User: What surface does this nanobody cover on acylphosphatase from Halobacillus?

Target: MPRKHLVFHGRVQGVGFRATAQSLAKQHSLTGWVKNKEDGTVELEAEGDDQALQSFYEEIKDGPSPFIKIETIDEQHYEDEKGHRKFKVLY

Starting binder: QLQLVESGGGLVQAGGSMRLSCAASGSISGYIMGWHRQAPGKQRELVAAIIGSFRLYDDSVKGRFTISRDNTKNTVYLQMNSLKVEDTAVYYCARYPPFRSTPDYWGQGTQVTVSS

Computed backbone of the complex, before any changes:
């Protein structure tokens, strides 16, 4: 299964982004994780069906709440999976 | 169809306080709720929003306004302290659908006028 690695820049910490991303990922049946980075960005990795990954990416990129302001996204796409079983919020 | 009704607006002197209420005709549990405002000649702007334990504020009101909710009464509040003339606007309660940044329901608004 494909895998995406994303780093979100903007107003993304302290705005409910991790909880929102987890809920959205679960809605799309994606596994992976999300965490805050010390540099103020949010790092996320998601695995699943290509269509689910693309739908998730587009929905989150459009701003999945009024609090979240995404300015840029660093995106990497991989064809290999790491075998995540759940979508977790990490520290 | 959900209805949102704002109340508590009026005239207040600068430095004063005011509390707005938004009564919902149905459950708001689990939804992002927000307060927006529209000053004369300006675009409607987000003032504050709440989901669960998270609260966010526009920088212009941070430290002065507090959003809260009572899910048992299906009511959202905006406590406004240290009011300034620039806070003069019509204030709207709003509900957001899941995973969207645009509200799906709006109240009719309540006028807040801050006099110097």
């Amino acid at each position: 299964m494909p895998r995406k690695h994303l780093v979100f820049h903007g107003r993304v910490q302290g705005v409910g982004f991790r909880a929102t991303a987890q809920s959205l990922a679960k809605q799309h049946s994606l596994t992976g994780w999300v965490k805050n980075k010390e540099d103020g960005t949010v790092e996320l990795e998601a695995e699943g069906d290509d269509q689910a990954l693309q739908s998730f990416y587009e929905e989150i990129k459009d701003g999945p709440s009024p609090f979240i302001k995404i300015e840029t996204i660093d995106e990497q796409h991989y064809e290999d999976e790491k075998g995540h079983r759940k979508f977790k919020v990490l520290y | 169809q959900l209805q949102l009704v704002e109340s508590g607006g009026g005239l207040v002197q600068a430095g004063g306080s005011m509390r707005l209420s938004c009564a919902a005709s149905g459950s708001i549990s689990g939804y992002i709720m927000g307060w927006h405002r529209q000053a004369p000649g300006k675009q409607r702007e987000l003032v504050a929003a709440i989901i669960g334990s998270f609260r966010l504020y526009d920088d212009s009101v941070k430290g002065r306004f507090t959003i809260s909710r009572d899910n048992t009464k299906n009511t959202v509040y905006l406590q406004m302290n240290s009011l300034k003339v620039e806070d003069t606007a019509v204030y709207y309660c709003a509900r957001y659908p899941p995973f969207r940044s645009t509200p799906d329901y709006w109240g009719q608004g309540t006028q807040v006028t801050v006099s110097s």

Reply: It covers a target loop containing S65, P66 and F67, and a helix face made of T20, S23, L24 and Q27. On the binder, I32 in CDR1 lies against that loop, and A49, I51 and L56 in CDR2 gather around F67. In CDR3, Y96 meets P66 and F99 rests on the helix. Numbering is sequential along each chain, with no antibody scheme. All structures and binding changes here are computed, and none is confirmed by experiment.

User: What happens to predicted affinity when A49->G + Y96->G is introduced into the binder?

Reply: Predicted affinity falls, so the starting binder remains the parent sequence. Glycine removes the side chains that touch target F67 and P66, and the design has no reliable pose. Lost packing or a looser backbone at either position could be responsible.

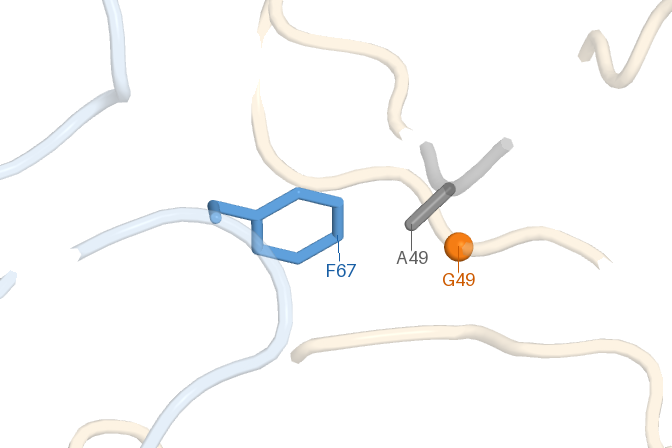
Binder A49->G beside target F67, with the old side chain gray, the new one orange and target residues blue. In every panel, a dashed line is a polar contact in that particular model; some don't hold up in repeat predictions, and the text doesn't count them.

User: Is the I50->V + R100->K design predicted to bind more tightly than the parent sequence?

Reply: Yes, it is predicted to bind more tightly, and both substitutions carry forward. Binder position 50 only grazes target F67 before and after. K100 brushes target G63 through P66 as arginine does, but no longer reaches E59. Nearby, binder S101 gains a hydrogen bond between its backbone and that of target G63. CDR3 may settle better against the loop, though neither substitution can be credited alone.

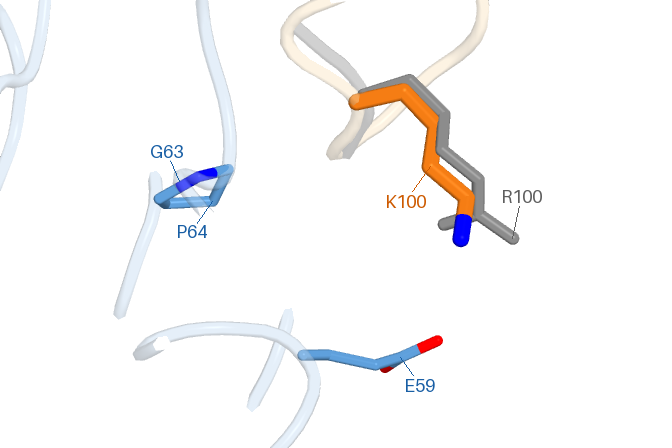
Binder R100->K with target E59, G63 and P64.

User: Would F99->S hurt the binder's modelled grip?

Reply: Yes, it is predicted to weaken binding greatly, so F99 stays. The ring spans target T20, S23, L24 and Q27, whereas the serine design cannot be placed with confidence. A small polar side chain probably leaves that helix face uncovered.

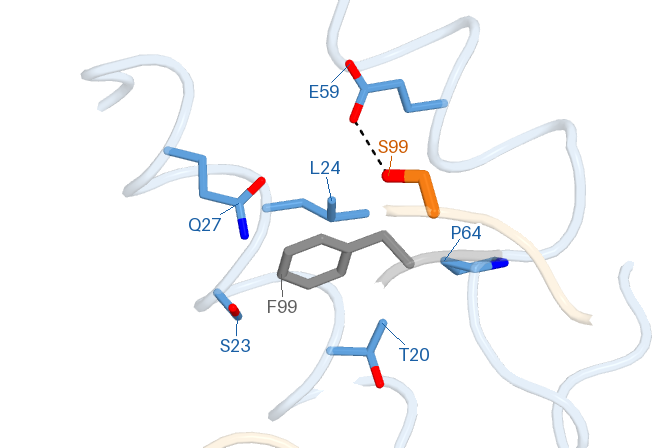
Binder F99->S with target residues including T20, S23, L24 and Q27.

User: What is the expected outcome of I51->V + Y96->F relative to the parent sequence?

Reply: Binding is expected to be severely impaired, and neither substitution is kept. Valine shortens the side chain against target F67, and phenylalanine removes the hydroxyl from the ring against target P66. Without a dependable pose, the contacts cannot explain why such small trims cost so much.

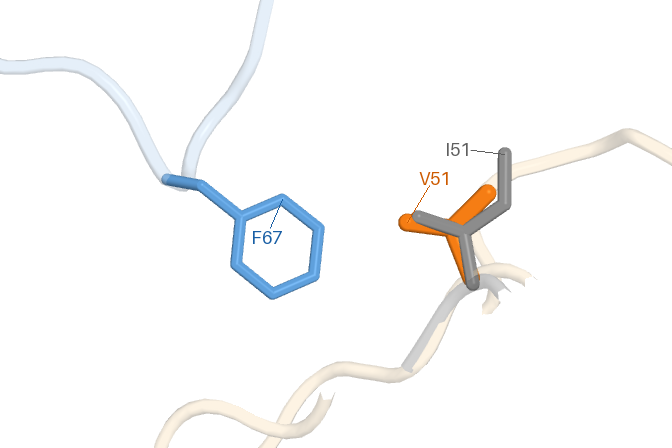
Binder I51->V near target F67, with the variant laid onto the earlier design's pose.

User: How does computed affinity respond to L56->R?

Reply: Computed affinity falls, and leucine is retained. Binder L56 sits against target F67, while the arginine design's placement is uncertain. A long, charged side chain is plausibly a poorer partner for that nonpolar ring at this position.

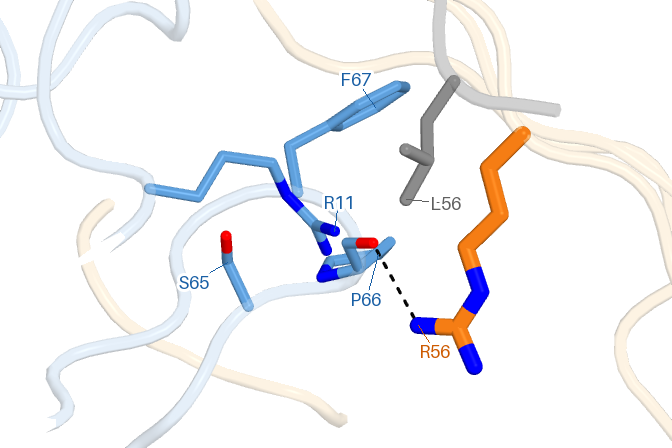
Binder L56->R with target R11, S65, P66 and F67.

User: Does I51->D + S101->N bind more tightly than the parent sequence in the predictions?

Reply: Yes, predicted binding is far tighter, and this design becomes the parent sequence. Binder D51 still lies against target F67, as isoleucine does. At binder position 101, serine's backbone bond to target G63 gives way to asparagine's hydrogen bonds to the backbone of both D62 and G63, with packing on S65 preserved. An amide side chain suits exposed peptide groups, so it may anchor CDR3, but its contribution cannot be separated from that of D51.

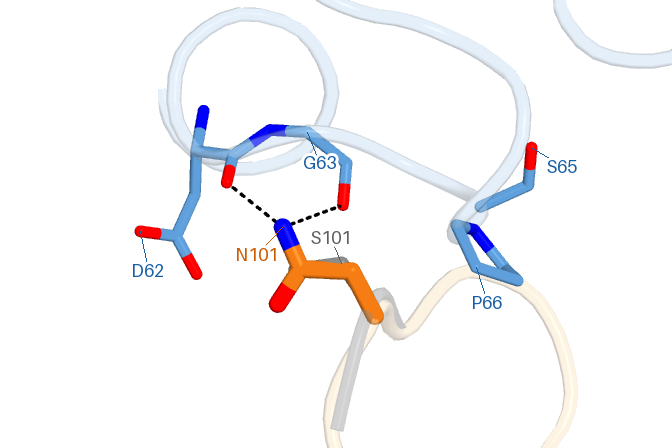
Binder S101->N with target D62, G63, S65 and P66.

User: Would F54->T + K100->Q loosen the predicted hold on the target?

Reply: Yes, it is expected to weaken binding, so the parent sequence stands. Binder F54 covers target G14, V15, G16 and F67, while threonine reaches only F67. Binder Q100 replaces lysine's light loop contacts with a backbone-to-backbone hydrogen bond to target P64. With coverage lost at one site and a bond gained at the other, the cause is unresolved.

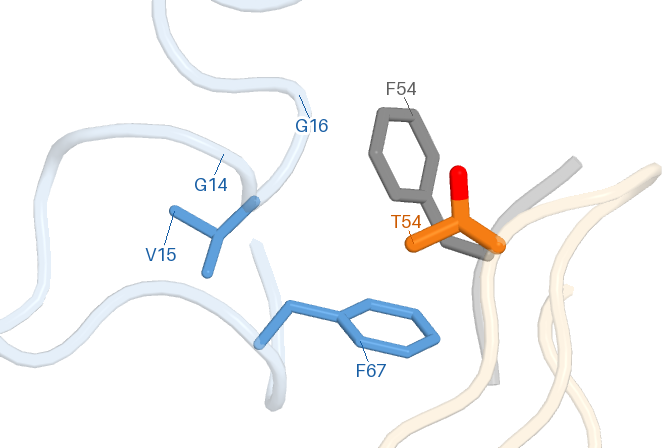
Binder F54->T with target G14, V15, G16 and F67.

User: How is F99->V + N101->R expected to compare with the parent sequence?

Reply: Binding is expected to be much worse, and the design is set aside. It has no trustworthy pose. Valine is probably too short to cover the target helix as F99 does, and arginine may be unable to reproduce N101's bonds to target D62 and G63.

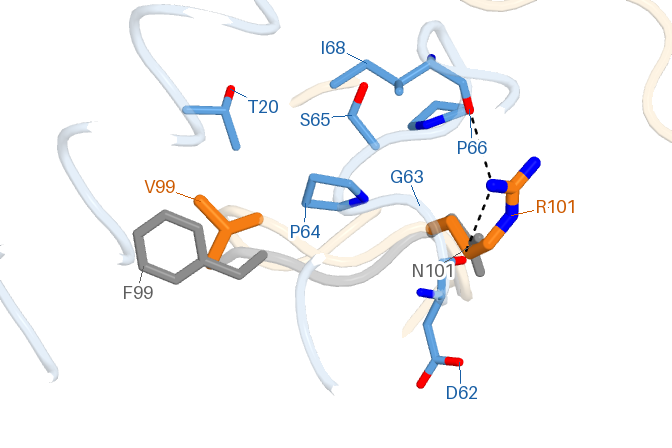
Binder F99->V + N101->R with target residues including T20, D62, G63 and S65.

User: What does Y96->I do to predicted affinity?

Reply: Predicted affinity falls sharply, so tyrosine stays. Both side chains touch target P66, and binder N101 even gains contact with it, so the contacts alone do not explain the drop. Aromatic faces often stack well on proline rings, and a branched aliphatic side chain may be a poor replacement.

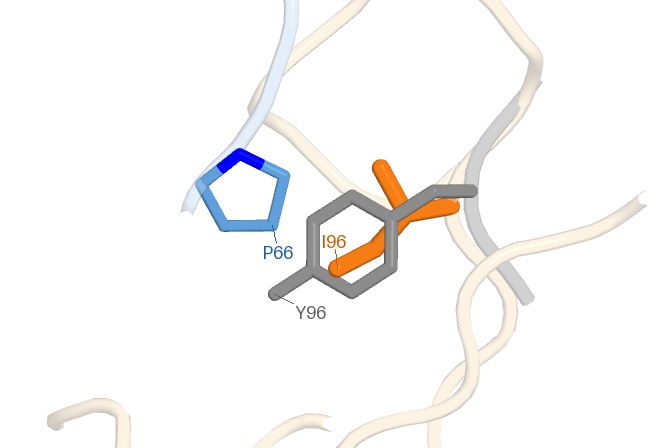
Binder Y96->I beside target P66.

User: Is the F54->N design computed to bind more tightly than the parent sequence?

Reply: No, computed binding is essentially unchanged, and the substitution is not adopted. Asparagine keeps contact with target F67 but gives up G14, V15 and G16. The ring's wider coverage therefore seems to offer little net benefit, which cautions against blaming that same loss for the result of F54->T + K100->Q.

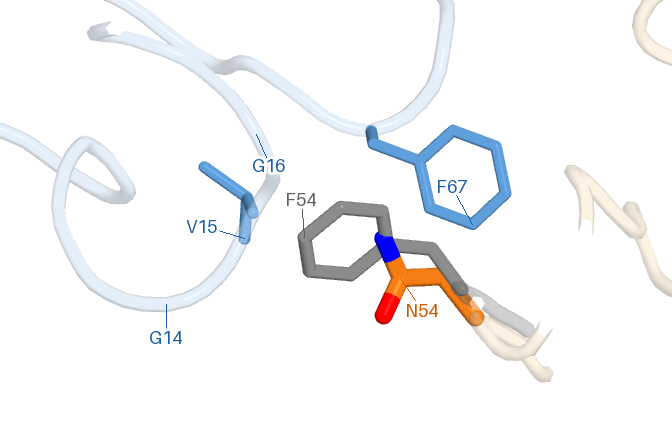
Binder F54->N with target G14, V15, G16 and F67.

User: Would F54->L hurt the modelled grip?

Reply: No, it is predicted to improve it, and L54 joins the parent sequence. Leucine drops the contacts with target G14 and G16 but keeps V15 and F67. It may fit those two nonpolar side chains more comfortably than the bulkier phenylalanine, while offering hydrophobic contact that asparagine and threonine lack.

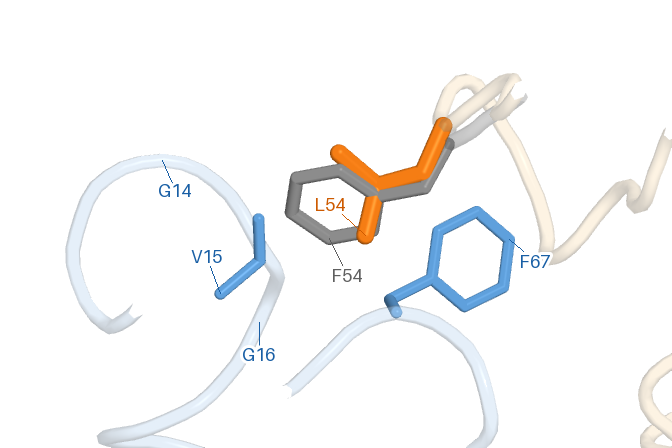
Binder F54->L with target G14, V15, G16 and F67.

User: What binding outcome is expected for D51->I + F99->G?

Reply: It is expected to be heavily impaired, leaving the parent sequence in place. Binder D51 touches target F67 and F99 covers the helix, but the new design's contacts are uncertain. Losing the ring is a plausible cause given F99->S, although restoring isoleucine may also contribute.

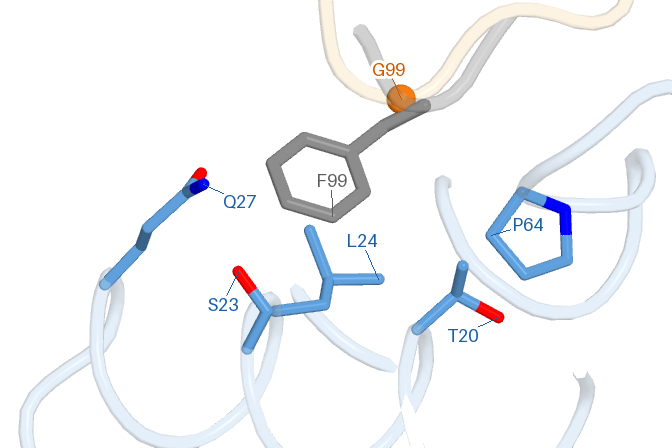
Binder F99->G with target T20, S23, L24, Q27 and P64.

User: What happens to computed affinity with I32->P + K100->S?

Reply: Computed affinity falls steeply, and neither substitution carries forward. Binder I32 touches target P66 and F67, whereas proline keeps only P66. In the current parent sequence, K100 bonds to target P64 backbone to backbone, and serine preserves this. Elsewhere, binder L56 gains contact with target R11, and N101 bonds to target G63 through its backbone instead of its side chain. Proline may distort CDR1, but its effect is not isolated.

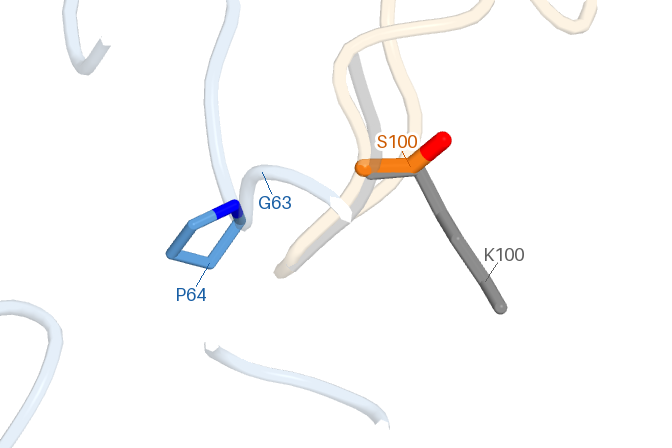
Binder K100->S with target G63 and P64.

User: Is A49->S + F99->M predicted to bind more tightly than the parent sequence?

Reply: No, predicted binding is far weaker, and the design is dropped. Binder S49 touches target P66 as well as F67, but M99 retains only S23 on the target helix. Binder L46 gains target P66 and F67, and L56 gains V15, while binder I32 and D51 lose F67 and L54 loses V15. This suggests that the binder shifts, perhaps because flexible methionine cannot brace it as a flat ring does, though serine may share the responsibility.

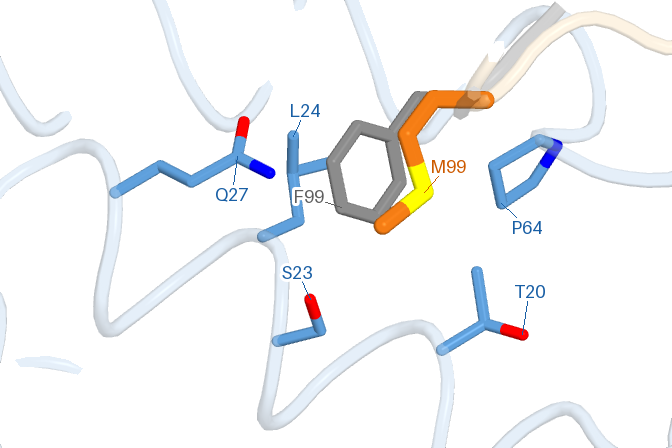
Binder F99->M with target T20, S23, L24, Q27 and P64.

User: Would L56->F weaken the predicted grip?

Reply: No, predicted binding holds steady, and the parent sequence keeps leucine. Phenylalanine maintains contact with target F67 and also reaches R11, with no evident benefit. This position seems to have room for a larger nonpolar side chain.

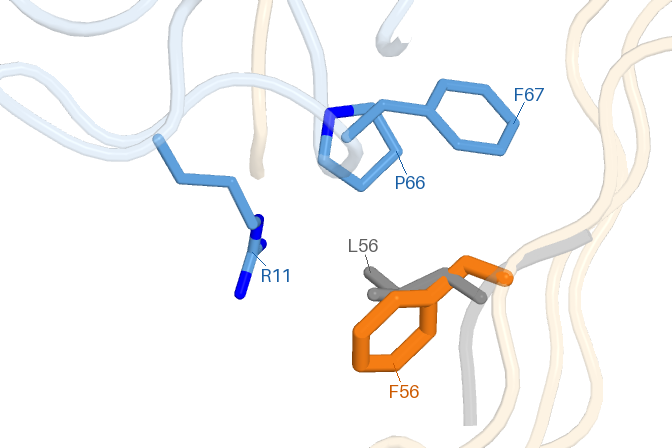
Binder L56->F with target R11, P66 and F67.

User: What is expected of R55->S + L56->F relative to the parent sequence?

Reply: Binding is expected to be comparable, so nothing carries forward. Binder position 55 only skims target F67 with either side chain. F56 again adds target R11, and binder N101 loses its hydrogen bond to the target G63 backbone. Since L56->F alone is also neutral, R55 appears to contribute little, and that particular bond seems dispensable here.

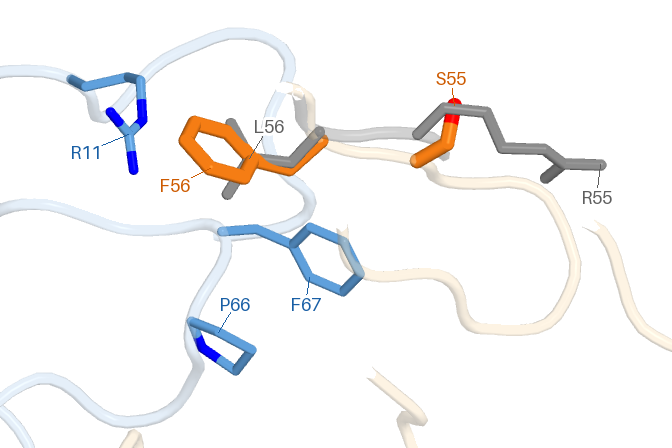
Binder R55->S + L56->F with target R11, P66 and F67.

User: How does predicted affinity change with I32->R?

Reply: Predicted affinity falls greatly, and I32 is retained. Isoleucine nestles against target P66 and F67, while no convincing placement emerges with arginine. Its length and charge probably suit this nonpolar spot poorly.

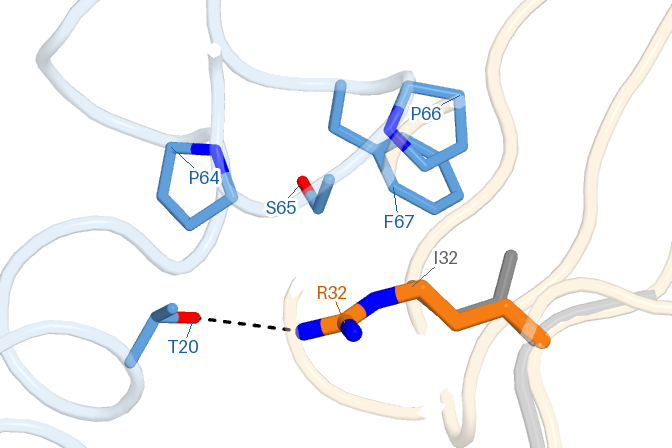
Binder I32->R with target T20, P64, S65, P66 and F67.

User: Which design ranks best overall?

Reply: The design with I50->V + I51->D + F54->L + R100->K + S101->N ranks highest. It is predicted to bind far better than the starting binder, and its interface is modelled with confidence.

Final binder: QLQLVESGGGLVQAGGSMRLSCAASGSISGYIMGWHRQAPGKQRELVAAVDGSLRLYDDSVKGRFTISRDNTKNTVYLQMNSLKVEDTAVYYCARYPPFKNTPDYWGQGTQVTVSS

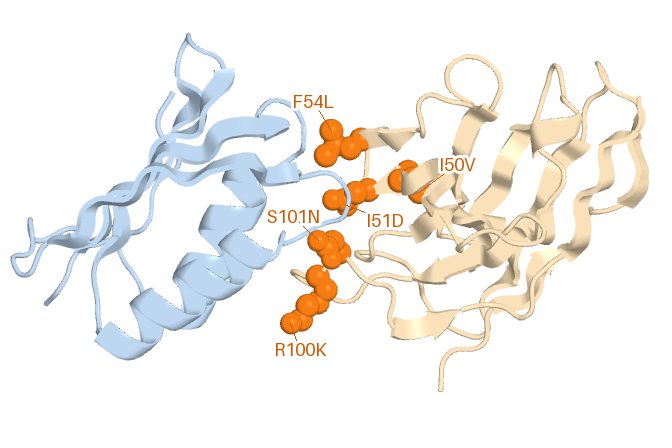
The whole final complex, with the target pale blue, the binder pale orange and side chains that differ from the start as orange spheres.

User: What does this target want from a binder?

Reply: The predictions favor aromatic side chains in CDR3, with F99 across the target helix and Y96 against target P66. Around target F67, they favor mostly nonpolar packing from binder I32, L54 and either leucine or phenylalanine at 56. Small A49 sits there too, though it is never varied alone.

They also favor D51 together with N101, whose amide bonds to the target backbone at D62 and G63, and V50 together with K100. In each pair, the individual contributions are unknown. Binder position 55 appears tolerant.

The predictions argue against arginine at 32 or 56, serine at 99 and isoleucine at 96, and every design that replaces F99 or Y96 fares worse. They favor a suitable fit over wider coverage: F54 and F56 each touch more of the target than leucine does, yet neither gives better predicted binding.